Scientist: What surface of the target does the binder cover?

Colleague: A patch of strands and loops, flanked by helices, on a DNA-binding transcriptional regulator from Bacillota, possibly just one domain of it. The structures are computed, and each verdict on binding is a prediction drawn from a modelled interface.

Scientist: Here is the target: MDGLERRDKIMEVLKDNIQAITGTQMAKMFEVSRQVIVQDIALLRAQGVEIISTSEGYRIYKVKTDTFKRVFCVKHPEDAIEDELYIVVDNGGLLLNTIVSHLAYGEISVDMHLGSRRQVNDFLIRTLSKEFVPLMALTKGNHYHTVEAKSESILDVIENELRQKGYLVEEL

And the starting minibinder: GSVNIRIKNWPLLFLTKKELDELERKLEEFVERRGEGMPEEEYQRELKELIEKFFEEIERRRQ

Predicted structure:
């Protein structure tokens, strides 16, 4: 394993672990001296990697919060759109898109970012007008939503509420 | 196959009945031409262009 490859692996190990890892532990893991690990850390820092030295070892400073995504297949009449969207946003979901899938035409995906009742209400102004119909009319109501949330448990709550309302399509 | 087409303007999730009928008619006419031996890559490109042009036209009409 050359030094470039070893430093890439060091980055992976530090990113995958919440707890600090000592120079001695890394030296054993990569079968090199502790001095080689110290030099590797210095090189990574010179490249701009924010590696923190603590009394318990090395850590990477994490600024990014991970999110989770799930695709729900739903079907409901047009008058249930408000209730569906409120279920998503009220439980902490961010609606990223709506996907309409047709066997002949394929998938049409429309990006949207609805994360609050206000954003949902602005979207729904068009459904209160008898002049407009939603794109899901192309598939007679079947459509998909990609929802982002800060935890899987939020997505589980959203899924359960959609199921309880009869909006969730369960398919194999 | 199916064709994945991405539209980045969420107000276009809603069409008038007339607009929806127009889109359906254009798509049906396009799909009928597929059976004449059109290569898959060309089919996907032309379908994407048709849908993109349709939504661009709708957006322009609504200004």
């Amino acid at each position: 394993m050359d030094g470039l490859e070893r430093r890439d692996k060091i980055m992976e190990v530090l990113k995958d672990n919440i707890q600090a890892i000592t120079g001695t532990q890394m030296a054993k893991m990569f079968e090199v001296s502790r001095q080689v690990i110290v030099q590797d850390i210095a090189l990574l820092r010179a490249q701009g990697v924010e590696i923190i030295s603590t009394s318990e070892g090395y850590r990477i400073y994490k600024v990014k919060t991970d999110t989770f995504k799930r695709v729900f297949c739903v079907k409901h009449p047009e008058d249930a759109i408000e209730d569906e969207l409120y279920i998503v946003v009220d439980n902490g979901g961010l609606l990223l898109n709506t996907i309409v899938s047709h066997l002949a035409y394929g998938e049409i995906s429309v990006d949207m970012h609805l994360g609050s009742r206000r954003q949902v209400n602005d979207f729904l102004i068009r459904t209160l007008s008898k002049e407009f119909v939603p794109l899901m009319a192309l598939t007679k109501g079947n459509h998909y939503h990609t929802v982002e949330a800060k935890s899987e448990s939020i997505l589980d709550v959203i899924e359960n509420e959609l199921r309880q309302k009869g909006y969730l399509v369960e398919e194999l | 196959g199916s064709v994945n087409i991405r539209i980045k303007n969420w107000p276009l999730l809603f069409l008038t009945k007339k607009e929806l009928d127009e889109l359906e008619r254009k798509l049906e006419e396009f799909v009928e031409r597929r059976g004449e031996g059109m290569p898959e890559e060309e089919y996907q490109r032309e379908l994407k262009e048709l849908i993109e042009k349709f939504f661009e036209e709708i957006e322009r009409r609504r200004q």

How does it sit?

Colleague: It has no reliable predicted placement. Each trial mutates the best binder so far, the parent, and is compared with it.

Scientist: Trial 1 changes W to P at position 10, E to D at 28 and L to K at 47. What happens?

Colleague: The modelled interface improves greatly, making this the parent. The binder now settles, with loop residue P10 against target M112 and F123. From the two helices, D28 hydrogen-bonds to target Y105, while K47 rests on that ring and bonds to the backbone of target A104. Any of the three could be responsible.

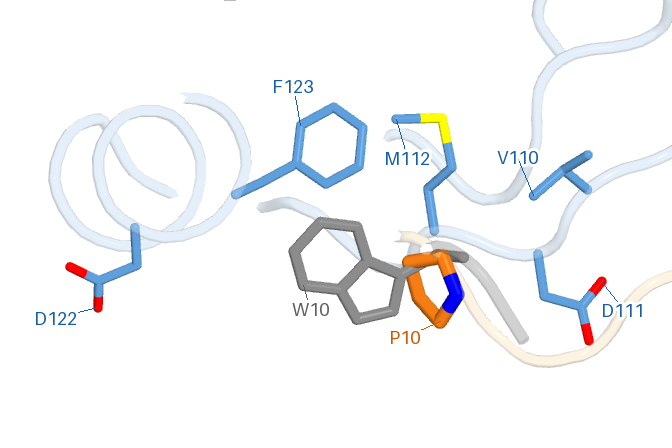
W to P at 10 near target M112 and F123, with the old side chain gray, the new orange and target residues blue. Throughout, dashed lines are the polar contacts of just the one model drawn; only those that persist from model to model count as bonds in the text.

Scientist: What about R to V at 6, L to F at 13 and E to R at 19?

Colleague: That is computed to be very unfavorable, with no dependable pose. In the parent, R6 forms a salt bridge with target D111, which valine cannot do. Loop residue L13 nestles among target T98, V110, M112 and F123, where a ring may fit poorly. E19 has no lasting contact.

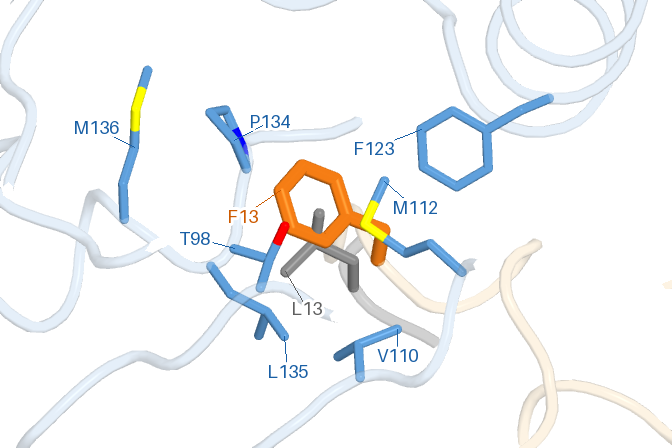
L to F at 13 among target T98, V110, M112 and F123.

Scientist: And L to F at 13 with R to Y at 62?

Colleague: The modelled interface deteriorates sharply, though a pose survives. F13 keeps the backbone hydrogen bond to target L135 but trades M112 for packing on P134 and L135. Position 62, in the second helix, moves from target F132 to R126, and binder F55 loses target I108. The larger rings may displace the binder.

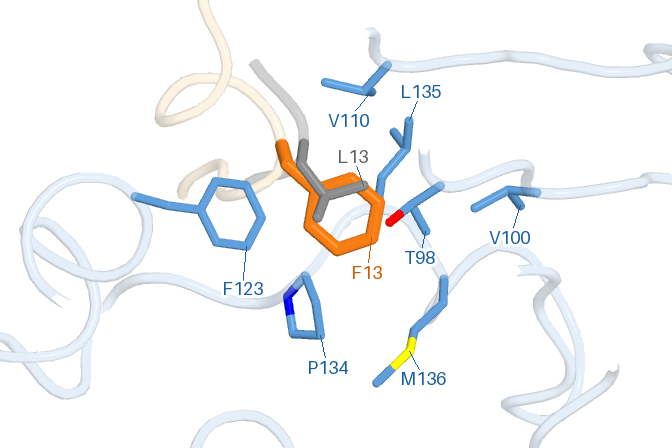
L to F at 13 beside target V110, F123, P134 and L135.

Scientist: Trial 4 has L to A at 13, K to R at 47 and F to M at 55.

Colleague: It is computed to be strongly unfavorable, and the placement becomes uncertain. Alanine would leave much of L13's pocket empty, and methionine removes the ring lying on target I108 and L135. Arginine keeps K47's charge but alters its shape. Their effects cannot be separated.

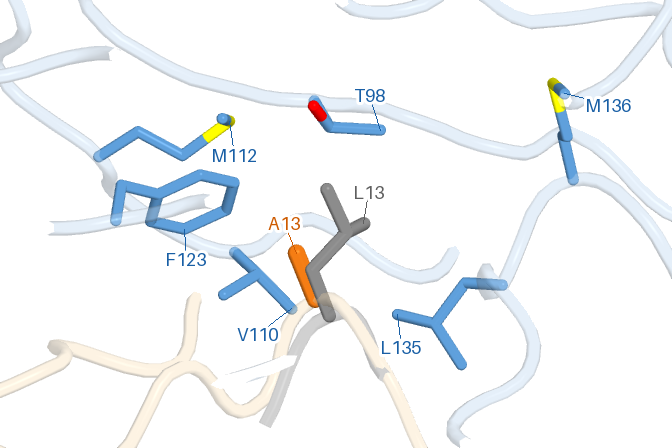
L to A at 13 facing target T98, V110, M112 and F123.

Scientist: How do R to S at 6, P to V at 10 and L to N at 27 fare?

Colleague: The modelled interface deteriorates badly, leaving no trustworthy pose. Serine gives up the salt bridge to target D111, valine frees a backbone that proline constrains, and asparagine puts a polar group where leucine covers target Y105. Each is a plausible cost.

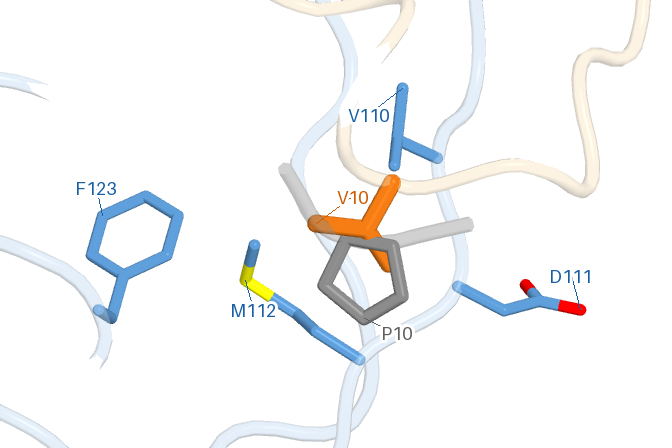
P to V at 10 near target M112 and F123.

Scientist: Suppose F goes to A at 55, and R to A at 62?

Colleague: The pair is computed to be highly unfavorable, and no clear pose emerges. Both shorten side chains through which the second helix reaches the target, F55 to I108 and L135, and R62 to F132. That helix probably needs bulk in at least one of these places.

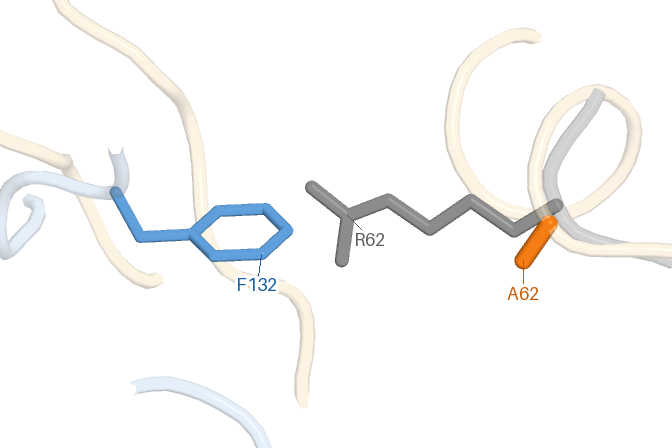
R to A at 62 near target F132, with the variant overlaid on the parent's pose.

Scientist: Trial 7 brings V to A at 3, L to W at 13 and F to M at 14.

Colleague: Here the modelled interface deteriorates severely, with no settled placement. V3 bonds to target E107 through its backbone, which alanine could also do. I suspect the others more: tryptophan may overfill the leucine pocket, and methionine replaces a ring lodged among target I81, F123, T127, F132, V133 and P134.

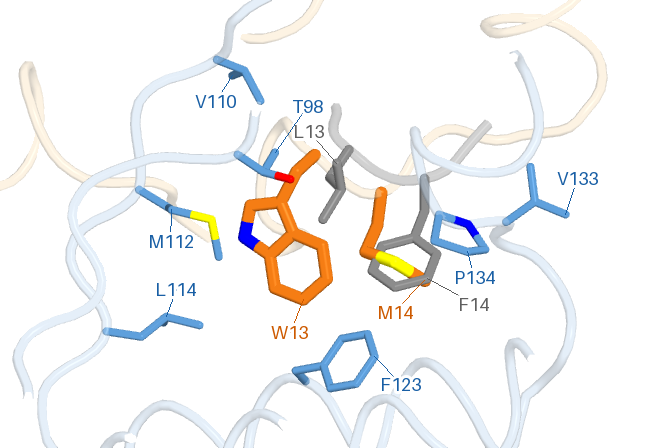
L to W at 13 and F to M at 14, with target M112, F123, V133 and P134.

Scientist: What of I to L at 7 and L to M at 20?

Colleague: They are computed to be very unfavorable. L7 preserves the strand's backbone bonds to target S109 and D111, adding I108 to its packing on V110. In the first helix, M20 keeps target L138 and swaps V133 for L135. Binder I51 loses I108. These contacts hardly explain so large a drop, though isoleucine generally suits strands better than leucine.

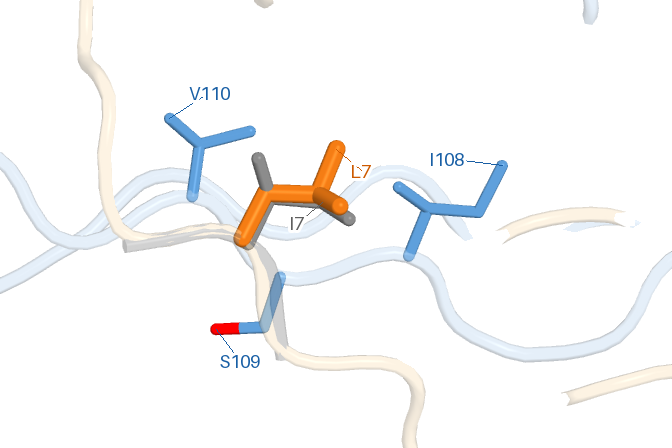
I to L at 7 alongside target I108, S109 and V110.

Scientist: And I to L at 7 with D to H at 28 and R to Q at 62?

Colleague: The modelled interface deteriorates steeply. H28 loses the hydrogen bond to target Y105, and Q62 leaves target F132 to bond with R126. Once more L7 touches target I108 while binder I51 loses it, hinting that leucine crowds its neighbor.

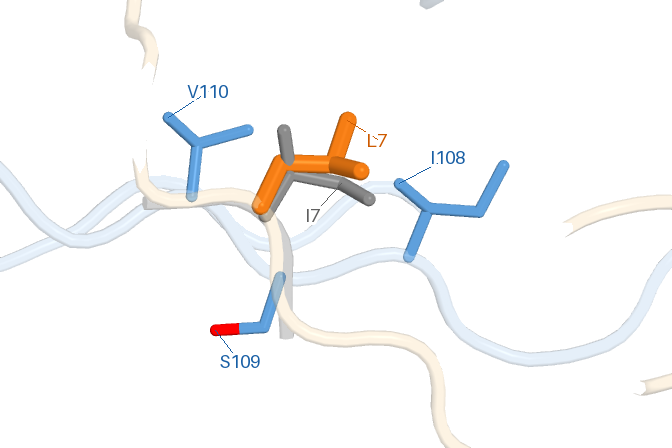
I to L at 7 against target I108 and V110.

Scientist: Trial 10 is R to V at 6, K to E at 8 and P to A at 10.

Colleague: This is computed to be unfavorable, though less drastically. A10 still meets target M112 and F123, but V6 loses the salt bridge to target D111, and E8 brings a negative charge close to that aspartate. Lost attraction and added repulsion are a likely explanation.

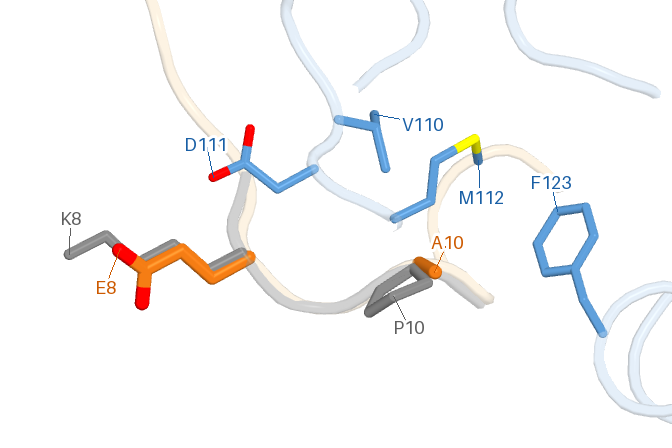
P to A at 10 and K to E at 8, near target D111, M112 and F123.

Scientist: What follows from L to V at 15, T to I at 16 and L to M at 20?

Colleague: A large deterioration of the modelled interface, with the pose now in doubt. In the parent's second strand, L15 makes a backbone bond to target V133 and T16 leans on F132, while L20 covers target V133 and L138. Reshaping all three may spoil a close fit.

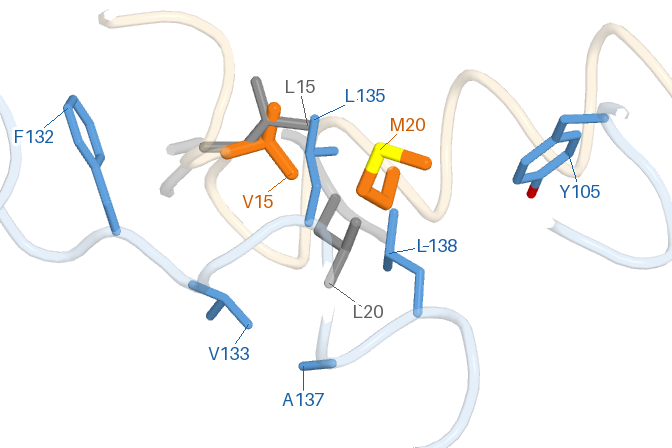
L to V at 15 and L to M at 20, near target V133, L135 and L138.

Scientist: Now E to W at 19, V to T at 31 and K to N at 47?

Colleague: The set is computed to be markedly unfavorable, without a credible pose. E19 has no stable partner, and V31 only grazes target A104. The clearest suspect is asparagine, probably too short to both cover target Y105 and reach the A104 backbone as lysine does.

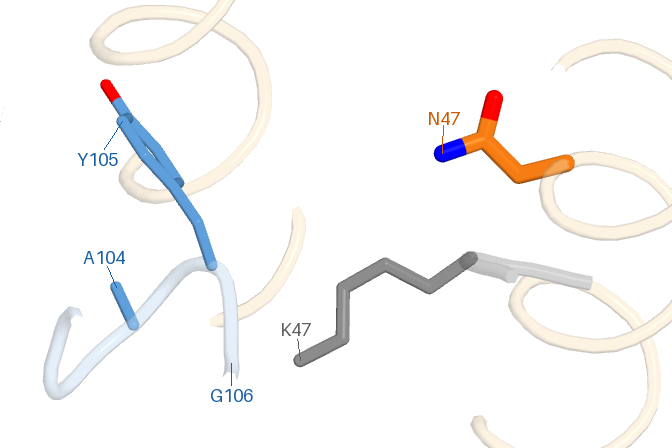
K to N at 47 near target A104 and Y105, with the variant overlaid on the parent's pose.

Scientist: Trial 13 changes V to A at 3 and G to P at 35.

Colleague: The modelled interface improves, and both mutations enter the parent. A3 keeps the backbone bond to target E107, and position 35 has no persistent target contact before or after. The contacts do not explain the gain, although proline might stiffen its loop.

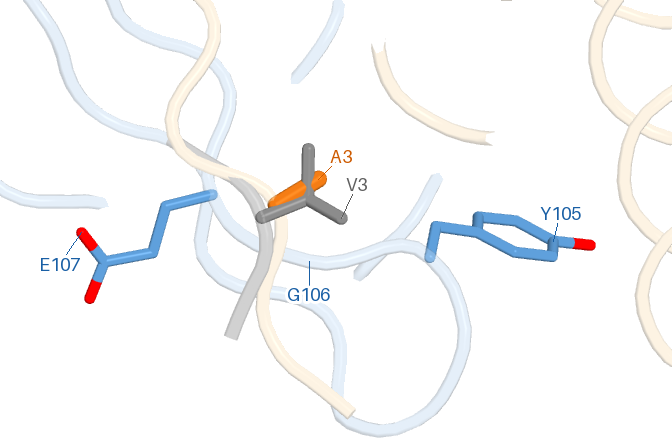
V to A at 3 beside target E107.

Scientist: How about K to T at 8, P to D at 11 and I to M at 51?

Colleague: These are computed to be favorable, and all carry forward. P11 merely rests on target R126, whereas D11 forms a salt bridge with it and also touches T127. T8 still only brushes target D111, M51 keeps target I108, and binder L13 and L15 gain packing on target L135. The charge pair is an attractive explanation, but it is not isolated.

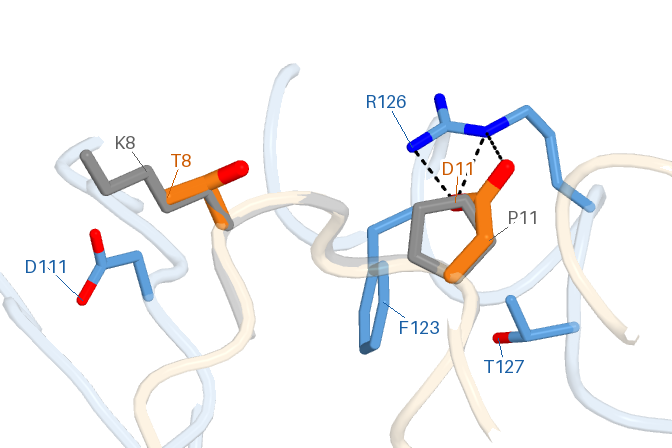
P to D at 11 and K to T at 8, with target D111, R126 and T127.

Scientist: Then L to D at 12 and L to W at 27?

Colleague: The modelled interface deteriorates a great deal. W27 adds target A104 to its contact with Y105, but binder L13 loses target F123, and binder E24 loses target L138. Position 12 stays at the fringe of target L135, now carrying a charge. That charge or the bulky ring may disturb the seating.

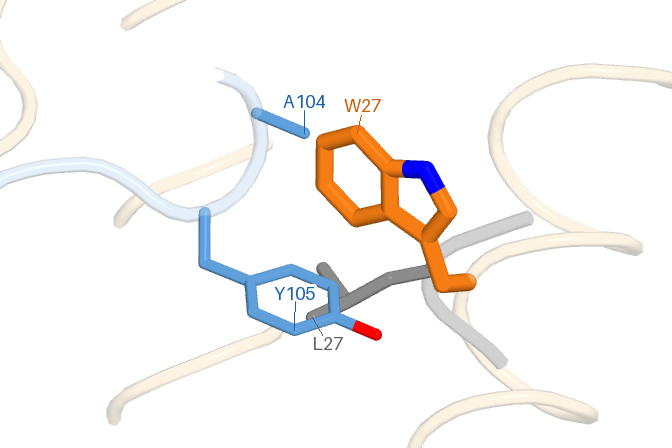
L to W at 27 near target A104 and Y105, with the parent overlaid on the new pose.

Scientist: What do L to F at 23 and L to M at 27 do?

Colleague: The modelled interface improves, so this becomes the parent. L23 scarcely reaches target L138, but F23 spans Y105, I108 and L138. M27 stays on target Y105, and binder M51 joins it. The ring seems to fill a hydrophobic gap, perhaps accommodated by the flexible methionine.

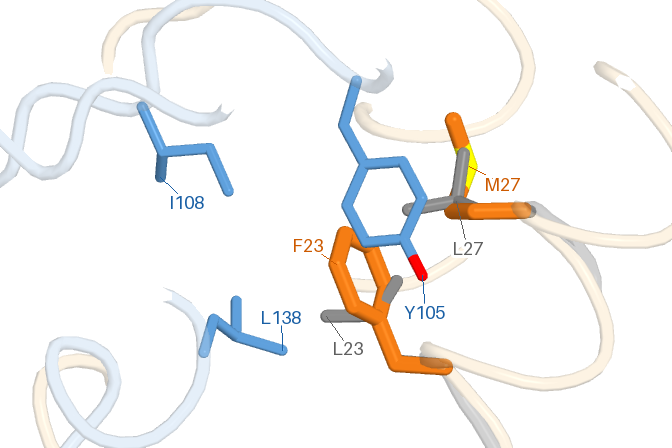
L to F at 23 and L to M at 27, facing target Y105, I108 and L138.

Scientist: And L to I at 15 with E to F at 24?

Colleague: That is computed to be unfavorable. I15 retains the backbone bond to target V133 and the packing on L135, while F24 adds target Y105 to its contact with L138. Binder L13 loses its packing on target L135, which may matter, but the contacts give no clear cause.

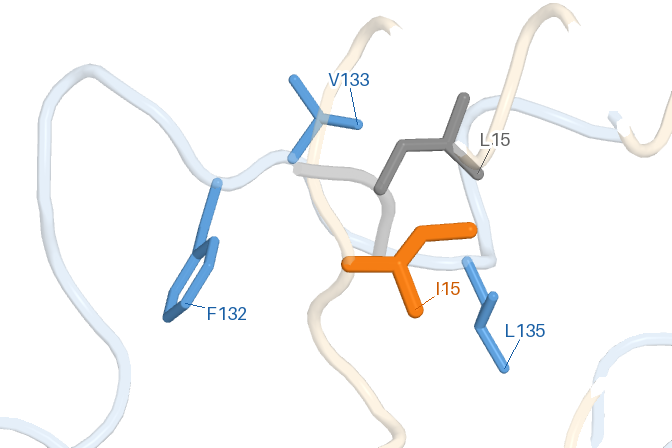
L to I at 15 beside target V133 and L135.

Scientist: Which design comes out best overall?

Colleague: The one from trial 16, which also carries the mutations of trials 1, 13 and 14. Its modelled interface is confidently predicted and greatly improved over the start: GSANIRITNPDLLFLTKKELDEFERKMDEFVERRPEGMPEEEYQREKKELMEKFFEEIERRRQ

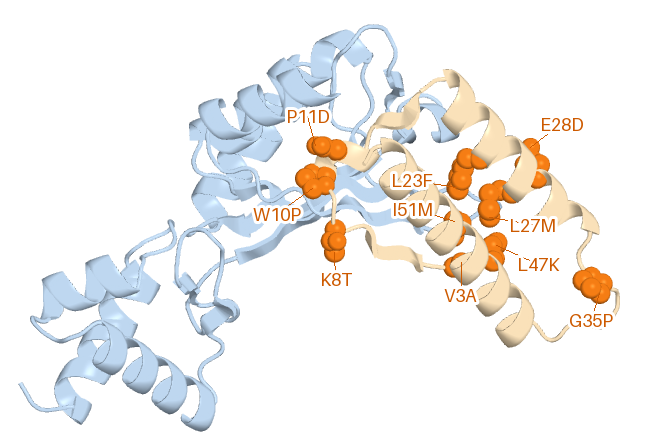
The final complex, with the target pale blue, the binder pale orange and side chains that differ from the start as orange spheres.

Scientist: So what does this target want from a binder?

Colleague: The predictions favor backbone pairing in two places: binder positions 3, 5 and 7 along target E107 to D111, and 13 and 15 against target L135 and V133. They favor leucine at binder 13 and phenylalanine at 14 in the hydrophobic patch around target F123, with proline at 10 beside them. Binder F23, M27, M51 and F55 cover target Y105, I108, L135 and L138 with nonpolar side chains, and L20, T16 and R62 extend the packing to target V133 and F132.

At the edges, they favor complementary partners: binder R6 for target D111, binder D11 for target R126, and binder D28 and K47 hydrogen-bonding at target Y105 and A104.

They disfavor designs that resize L13, put leucine at 7 or methionine at 20, trim F55 and R62, or place an acid near target D111. Since mutations always come in groups here, these preferences are inferences, best supported where a pattern repeats, as at binder positions 6 and 13.